Mutating a minibinder against a Nudix hydrolase domain

The target was a Nudix hydrolase domain-containing protein from Bacillota.

Target sequence: MRIRKCSRAVIVNEFNKILLQKFEFKDVVGNKVLWVTPGGGVKENETPVEALKRELNEELGIVIDIHDKPIFEMDVLIEGKKGPFISREIYYQIAIQSDTILSIENMTKNEKDTFIELKWWSKEELQKIENFAPREILNYF

Starting binder sequence: QFIFVFVVTGKSDEQIERGAALLRKLREVRDEYGDNSPEFINLYRDGSLAEGFITKEEAKDPKAILIQAYGQAVASSRDDFN

Computed backbone of the complex, before any changes:
């Protein structure tokens, strides 16, 4: 079975809040609005760290070094158009200051078309909603 | 477009293949009856429980678990579909 890698960030600030992105995902029944972690697919000629650095620059306009090992990984079995595959989701914890300047100017066209907002979430706030992924981030406040 | 997933971290190849078969069956039942139908929701709950993808506690509210699984599917697949 094919395995695809994705690198994603649990971004935490000095107030123990996690940064999530709100997107409207088209091509799903009822158009879903979801809060997600920054990140994306690892290209053939990238390491997971290289991919995450690139994605954080594109999605948030930040340039950071990533020195730590992943905090968790998860395998997600997906029924794709060409048959089933596994998405291997590799998560890194990243600390930035709450006053870090963030920018959406480098987002891809598809991301800009579906992007709604950024928000720093407390654990209490996030526990009150259902429309976020992955659930595992509740363990990393 | 319909996307369903299972979290299969640490599952055996045999469990993963049975999971893939269950996903295909769920797609068929969704296409025939809809994803809000008892046929779909019951298959999701009973199949997921039998394969160990959800716990007995989670199975008490299969709609909540479906919402979380759907969110995970969309989040994991966003770069491939757009």
């Amino acid at each position: 079975m094919r395995i695809r890698k994705c690198s994603r960030a649990v971004i935490v600030n000095e107030f123990n809040k996690i940064l999530l992105q709100k997107f409207e995902f088209k091509d799903v029944v009822g158009n879903k609005v979801l809060w997600v972690t920054p990140g994306g697919g690892v290209k053939e000629n990238e390491t997971p760290v290289e991919a995450l650095k690139r994605e954080l620059n594109e999605e948030l306009g930040i340039v950071i070094d990533i020195h730590d090992k992943p905090i968790f990984e998860m395998d997600v079995l997906i029924e794709g158009k060409k048959g089933p595959f596994i998405s291997r989701e590799i998560y890194y914890q990243i600390a930035i200051q709450s006053d870090t300047i963030l920018s959406i100017e480098n987002m891809t066209k598809n991301e800009k078309d579906t992007f709604i907002e950024l928000k720093w979430w407390s654990k209490e706030e996030l526990q009150k909603i259902e429309n976020f992924a992955p659930r595992e981030i509740l363990n990393y406040f | 477009q319909f996307i369903f997933v299972f979290v299969v971290t640490g599952k055996s190849d045999e469990q993963i293949e049975r999971g893939a078969a269950l996903l295909r069956k769920l797609r068929e039942v969704r296409d025939e009856y809809g994803d809000n139908s008892p046929e779909f929701i019951n298959l999701y709950r009973d199949g997921s429980l039998a394969e160990g993808f959800i716990t007995k506690e989670e199975a008490k509210d299969p709609k909540a678990i479906l919402i979380q699984a759907y969110g995970q599917a969309v989040a994991s697949s966003r770069d491939d579909f757009n």

Both the structures and the effects on binding were computed rather than measured, and may be mistaken.

We began with V8R. The binder's V8, just past its strand, lay against target D75 and L77 and shared a backbone hydrogen bond with D75. The predicted effect was negative, so the starting design remained the incumbent. Arginine formed a salt bridge with target E136 but gave up both the packing and the backbone bond, which were probably worth more than the new charge pair.

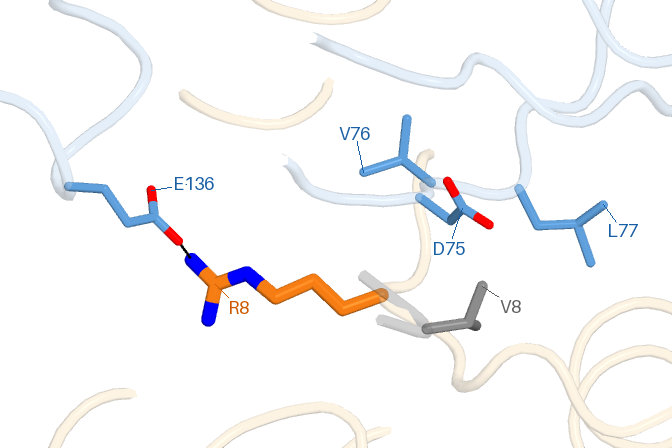
V8R near target D75, V76, L77 and E136, with the old side chain in gray, the new one in orange and target residues in blue. These views use one predicted model apiece and draw its polar contacts as dashes; the description keeps to bonds found in a majority of the models.

Round two was Y70M/N82Y. In the binder's fourth helix, Y70 rested on target V28 and K32, while the terminal N82 touched target N110. Predicted affinity was about the same, and neither mutation was kept. Methionine shifted to target V29, and the new tyrosine reached T114 as well as N110, to no evident benefit.

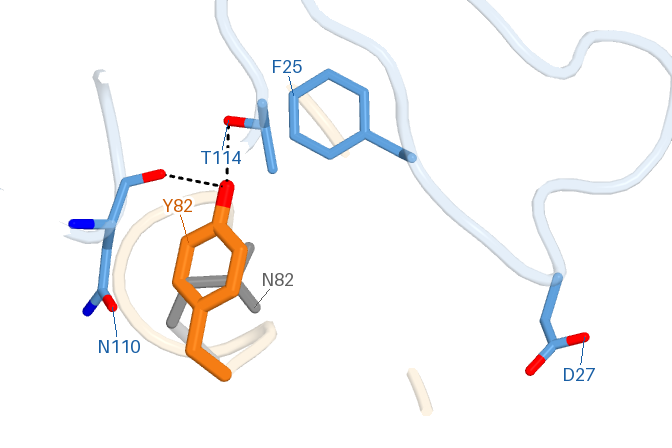
N82Y with target F25, D27, N110 and T114.

Next came F6Y/Y70F. The binder's strand residue F6 met target L77 through packing and a backbone hydrogen bond, and Y70 lay on target V28 and K32. This pair was expected to reduce affinity greatly, and was dropped. The binder could not be placed reliably on the target, so there were no new contacts to interpret. One hydroxyl had been added and another removed, and we could not separate their effects.

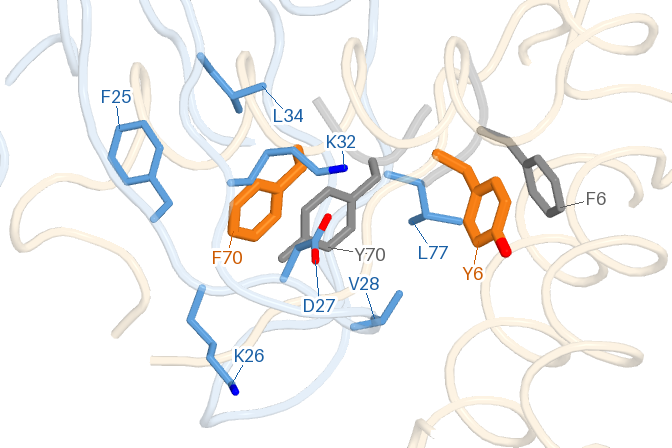
F6Y/Y70F with target residues including V28, K32 and L77.

Round four tried F6M alone, replacing the ring that lay against target L77. Predicted affinity hardly moved, and the incumbent stayed. Methionine lost the side-chain packing but preserved the backbone bond to L77, suggesting that the strand did not depend on an aromatic ring here.

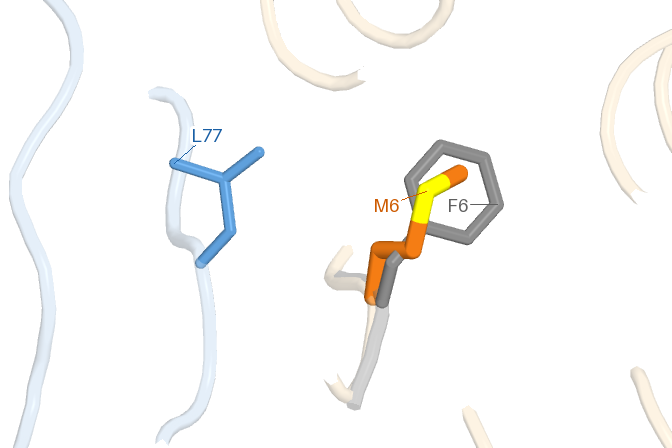
F6M beside target L77.

In round five, Y70L replaced the binder tyrosine that touched target V28 and K32. The predicted effect was neutral, so tyrosine was retained. Leucine only grazed K32, which implied that the tyrosine's contacts contributed little.

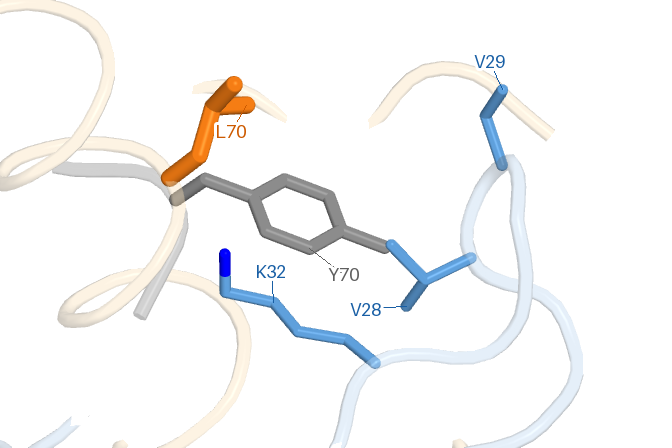
Y70L with target V28, V29 and K32.

Round six combined V8I/S76D. Binder V8 sat on target D75 and L77, and S76, in the fourth helix, hydrogen bonded to target E89 and, through its backbone, to R4. Predicted affinity was lower, and the pair was set aside. Isoleucine kept the backbone bond to D75 and extended its packing to target V76 and I86. Aspartate made salt bridges with target R4 and R8, but also sat close to the negative E89. That repulsion may have outweighed the gains, although neither mutation was tested alone.

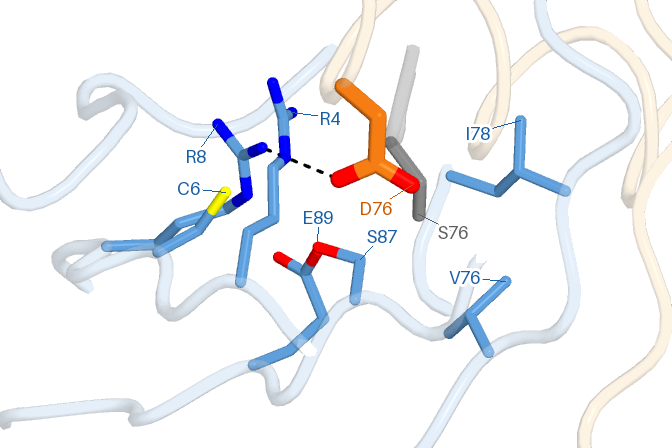
S76D among target residues including R4, R8, I78 and E89.

We then looked at T9S/R24K. The binder's loop residue T9 touched target M74 and hydrogen bonded to the backbone of D75, while R24, in its first helix, only brushed target E79 and P84. No real change in affinity was predicted, and the incumbent held. Serine, lacking threonine's methyl group, kept the hydrogen bond but lost the apparently dispensable M74 contact. Lysine stayed at the margin of the interface.

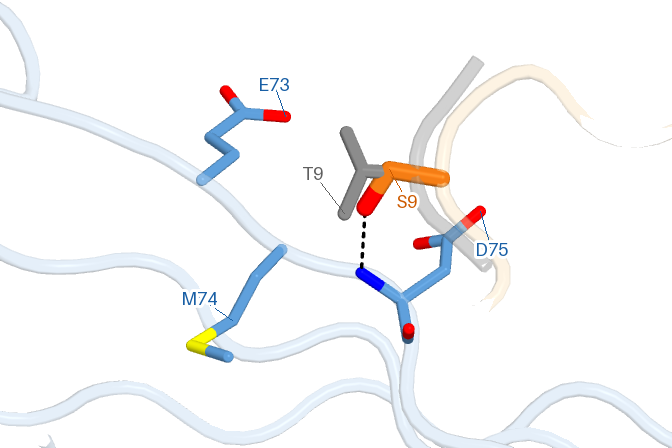
T9S with target E73, M74 and D75.

Round eight, R24E/D79Y, reversed the charge of that marginal arginine and replaced an aspartate in the binder's tail that hydrogen bonded to the backbone of target G41. Predicted affinity stayed level, and neither was adopted. Glutamate had no lasting contact with the target, and tyrosine merely skimmed target G40 and G41. Neither original side chain seemed essential.

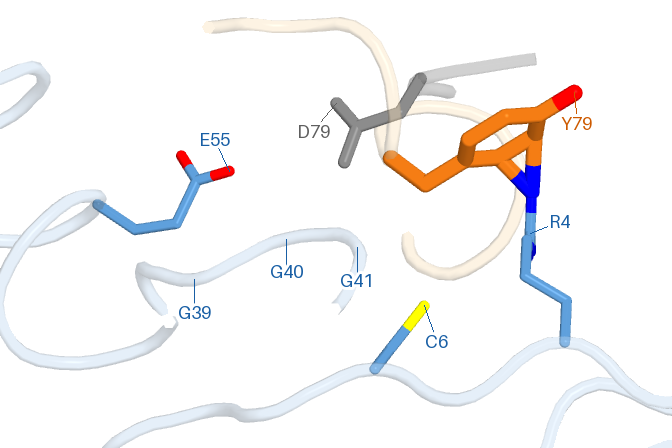
D79Y with target residues including G39, G40, G41 and E55.

Round nine was N82D, at the binder's end, where asparagine touched target N110. It was expected to leave affinity much as it was, and was not kept. Aspartate left N110 and made only a glancing contact with target K81, as one might expect of a loosely held terminus.

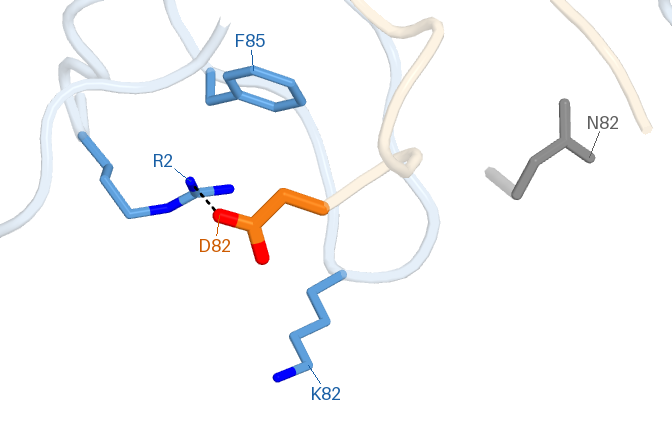
N82D with target R2, K82 and F85, the old binder superimposed on the new pose.

In round ten, L23D changed a leucine in the binder's first helix that lay across target L77, I78 and E79. The predicted effect was negligible, leaving the incumbent in place. Aspartate lost that packing and brought a negative charge near E79, while binder N82 picked up target F25 and T114. The contacts did not readily explain why so drastic a swap was tolerated.

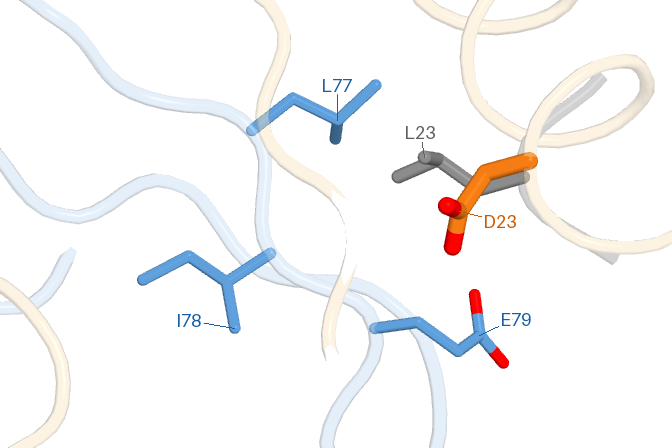
L23D with target L77, I78 and E79.

Round eleven put two aromatic residues into the fourth helix, V74W/S76Y. Binder V74 had contacted target F25 and L34, and S76 had bonded to target R4 and E89. Predicted affinity was comparable to the incumbent's, so the pair went no further. Tryptophan lay against target F23 and F25. Tyrosine kept the backbone bond to R4, touched target V76, I78 and E89, and hydrogen bonded to Y91. Evidently there was room for large rings, but filling it brought no net advantage.

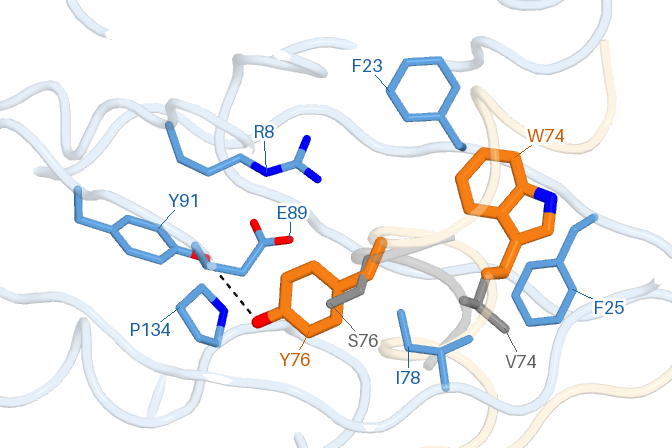
V74W/S76Y with target residues including F23, F25, I78, E89 and Y91.

Then came I16Y/Y70V. From the binder's first helix, I16 reached target M1, L77 and I86, while Y70 still rested on target V28 and K32. The prediction showed little difference in affinity, and the incumbent remained. The new tyrosine traded L77 for packing and a hydrogen bond with target D75, perhaps an even exchange. Valine moved to target V29, another sign that position 70 accepted aliphatic side chains.

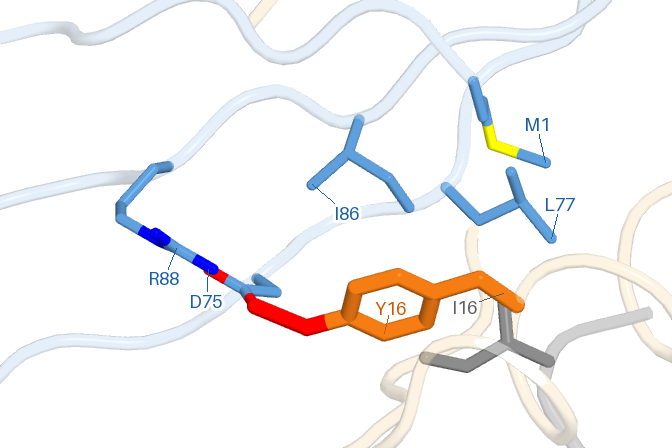
I16Y with target M1, D75, L77, I86 and R88.

Round thirteen tested T9N/Q68M. Binder T9 contacted target M74 and the backbone of D75, and Q68, in the fourth helix, leaned on target R135. Predicted affinity was essentially unchanged, so we still had the starting design. Asparagine added a hydrogen bond to the backbone of target E73, whereas methionine found no stable partner. The two effects may have been small, or may have cancelled.

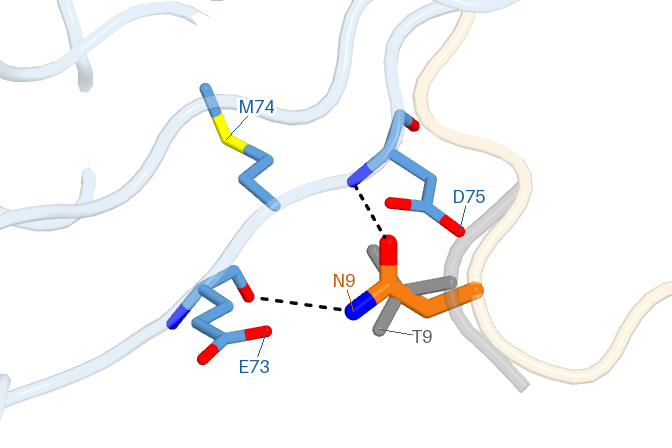
T9N with target E73, M74 and D75.

Round fourteen was G71A. This glycine in the binder's fourth helix made only faint contact with target L34 and A133. The predicted effect was positive, and the variant became the incumbent. Alanine settled against target N131 and F132. Along the same helix, binder A64 gained contact with target E130, and binder I67 with E130 and N131. The added methyl group probably filled a small gap and seated the helix against this target loop. Alanine also favors a helix more than glycine does, which may have contributed.

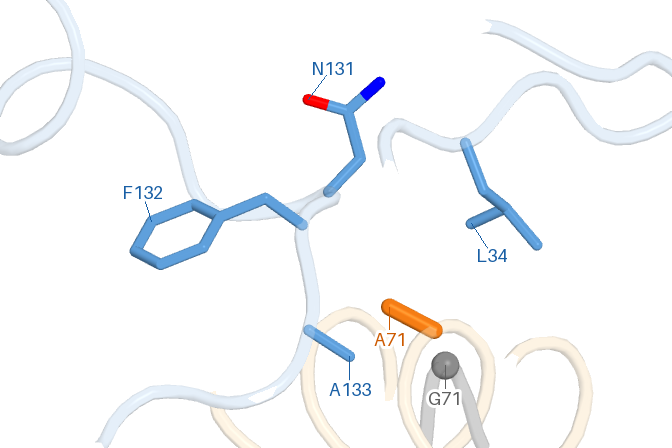
G71A with target L34, N131, F132 and A133.

On that background, round fifteen introduced F2L/A64K. Near the binder's start, F2 lay on target F25, and A64 touched target E130. Predicted affinity was higher, and both mutations were carried forward. Leucine contacted target D27 and K32, and lysine stayed against E130. Elsewhere, binder V74 reached target V36, and binder A75 reached target A133. A positive charge near E130 plausibly helped, though no salt bridge appeared, and the leucine could equally have been responsible.

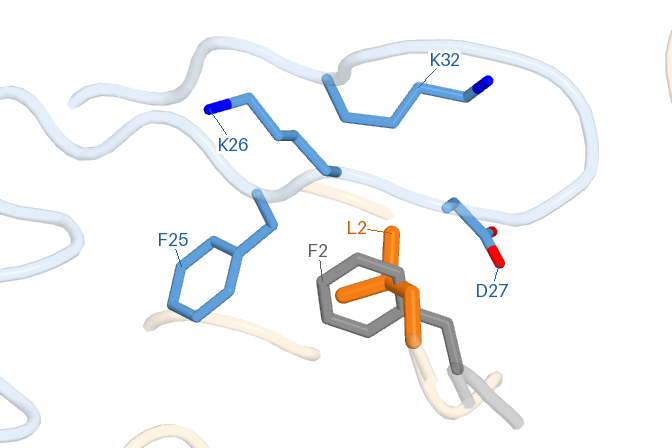
F2L with target F25, K26, D27 and K32.

Round sixteen changed the next two binder residues, I3P/F4L. I3 rested on target I78, and F4 lightly brushed target L77, I78 and E79. Together the mutations were expected to enhance affinity, and they joined the incumbent. Proline kept the I78 contact, and L4 formed a backbone hydrogen bond with E79. Binder A20 also gained target L77, and binder Q72 gained target P134. Proline may have stiffened the approach to the strand, but neither mutation could be credited alone. The same backbone bond had appeared in rounds six, seven and eleven without a predicted gain, so it was unlikely to be the whole explanation.

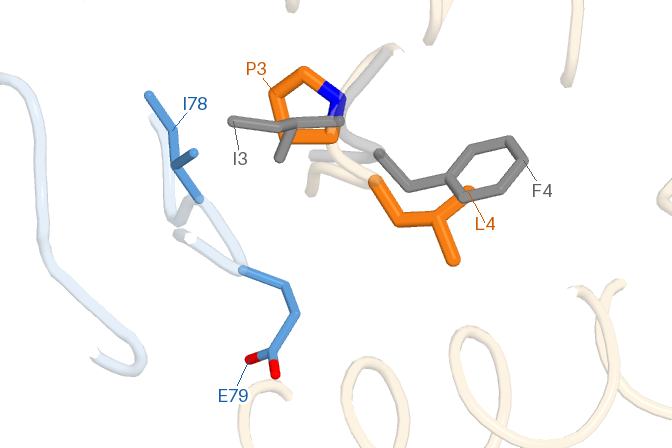
I3P/F4L with target I78 and E79.

Round seventeen was S76L/F81V. In the incumbent, binder S76 now touched target V76 and bonded through its backbone to target R8, while F81, in the binder's tail, lay on target F25. Predicted affinity came out lower, and the pair was rejected. Leucine contacted target V76, I78 and E89 but lost the R8 bond, and valine left F25, scarcely reaching target R4. The salt bridge from binder D80 to R4 also disappeared. A less securely anchored tail was a plausible cause, and either mutation could have produced it.

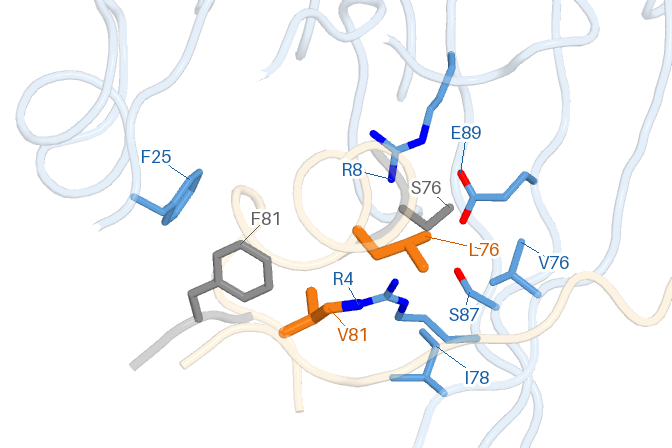
S76L/F81V with target residues including R4, R8, F25, V76, I78 and E89.

The best design overall was therefore the incumbent from round sixteen, F2L/I3P/F4L/A64K/G71A. Its predicted affinity was far higher than that of the start, and its interface was modelled with confidence.

Final binder sequence: QLPLVFVVTGKSDEQIERGAALLRKLREVRDEYGDNSPEFINLYRDGSLAEGFITKEEAKDPKKILIQAYAQAVASSRDDFN

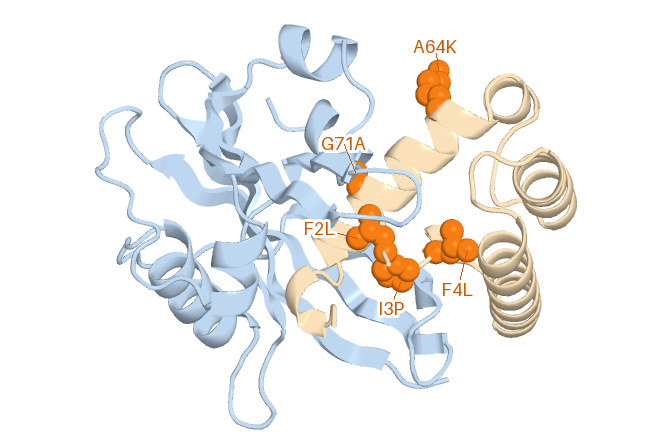
The whole final complex, with the target in pale blue, the binder in pale orange and the side chains that differ from the start as orange spheres.

So what did this target want from a binder? The predictions favored backbone pairing along its strand, with binder positions 4, 6 and 8 bonded to target E79, L77 and D75. Hydrophobic residues, including binder V5, V7, V8 and I16, surrounded that pairing, and leucine, proline and leucine at positions 2 to 4 led into it.

They also favored a helix seated against the target loop from E130 to P134. Alanine in place of glycine at binder position 71 was the one gain traced to a single mutation, while lysine at 64 came as part of a pair. Binder V74 met the hydrophobic patch of target F23, F25, L34 and V36. In the binder's tail, R78 paired with target E59 and E111, D80 with target R4, and the aromatic F81 with target F25.

The predictions argued against arginine at binder position 8, which lost the backbone pairing there, and against V8I/S76D, S76L/F81V and especially F6Y/Y70F as combinations. No variant that replaced serine at 76 came out ahead, and the changes tried at binder positions 9, 16, 23, 24, 68, 79 and 82 made little difference. Extra bulk and extra salt bridges were not enough in themselves: the favored designs kept the strand paired and the helix closely fitted.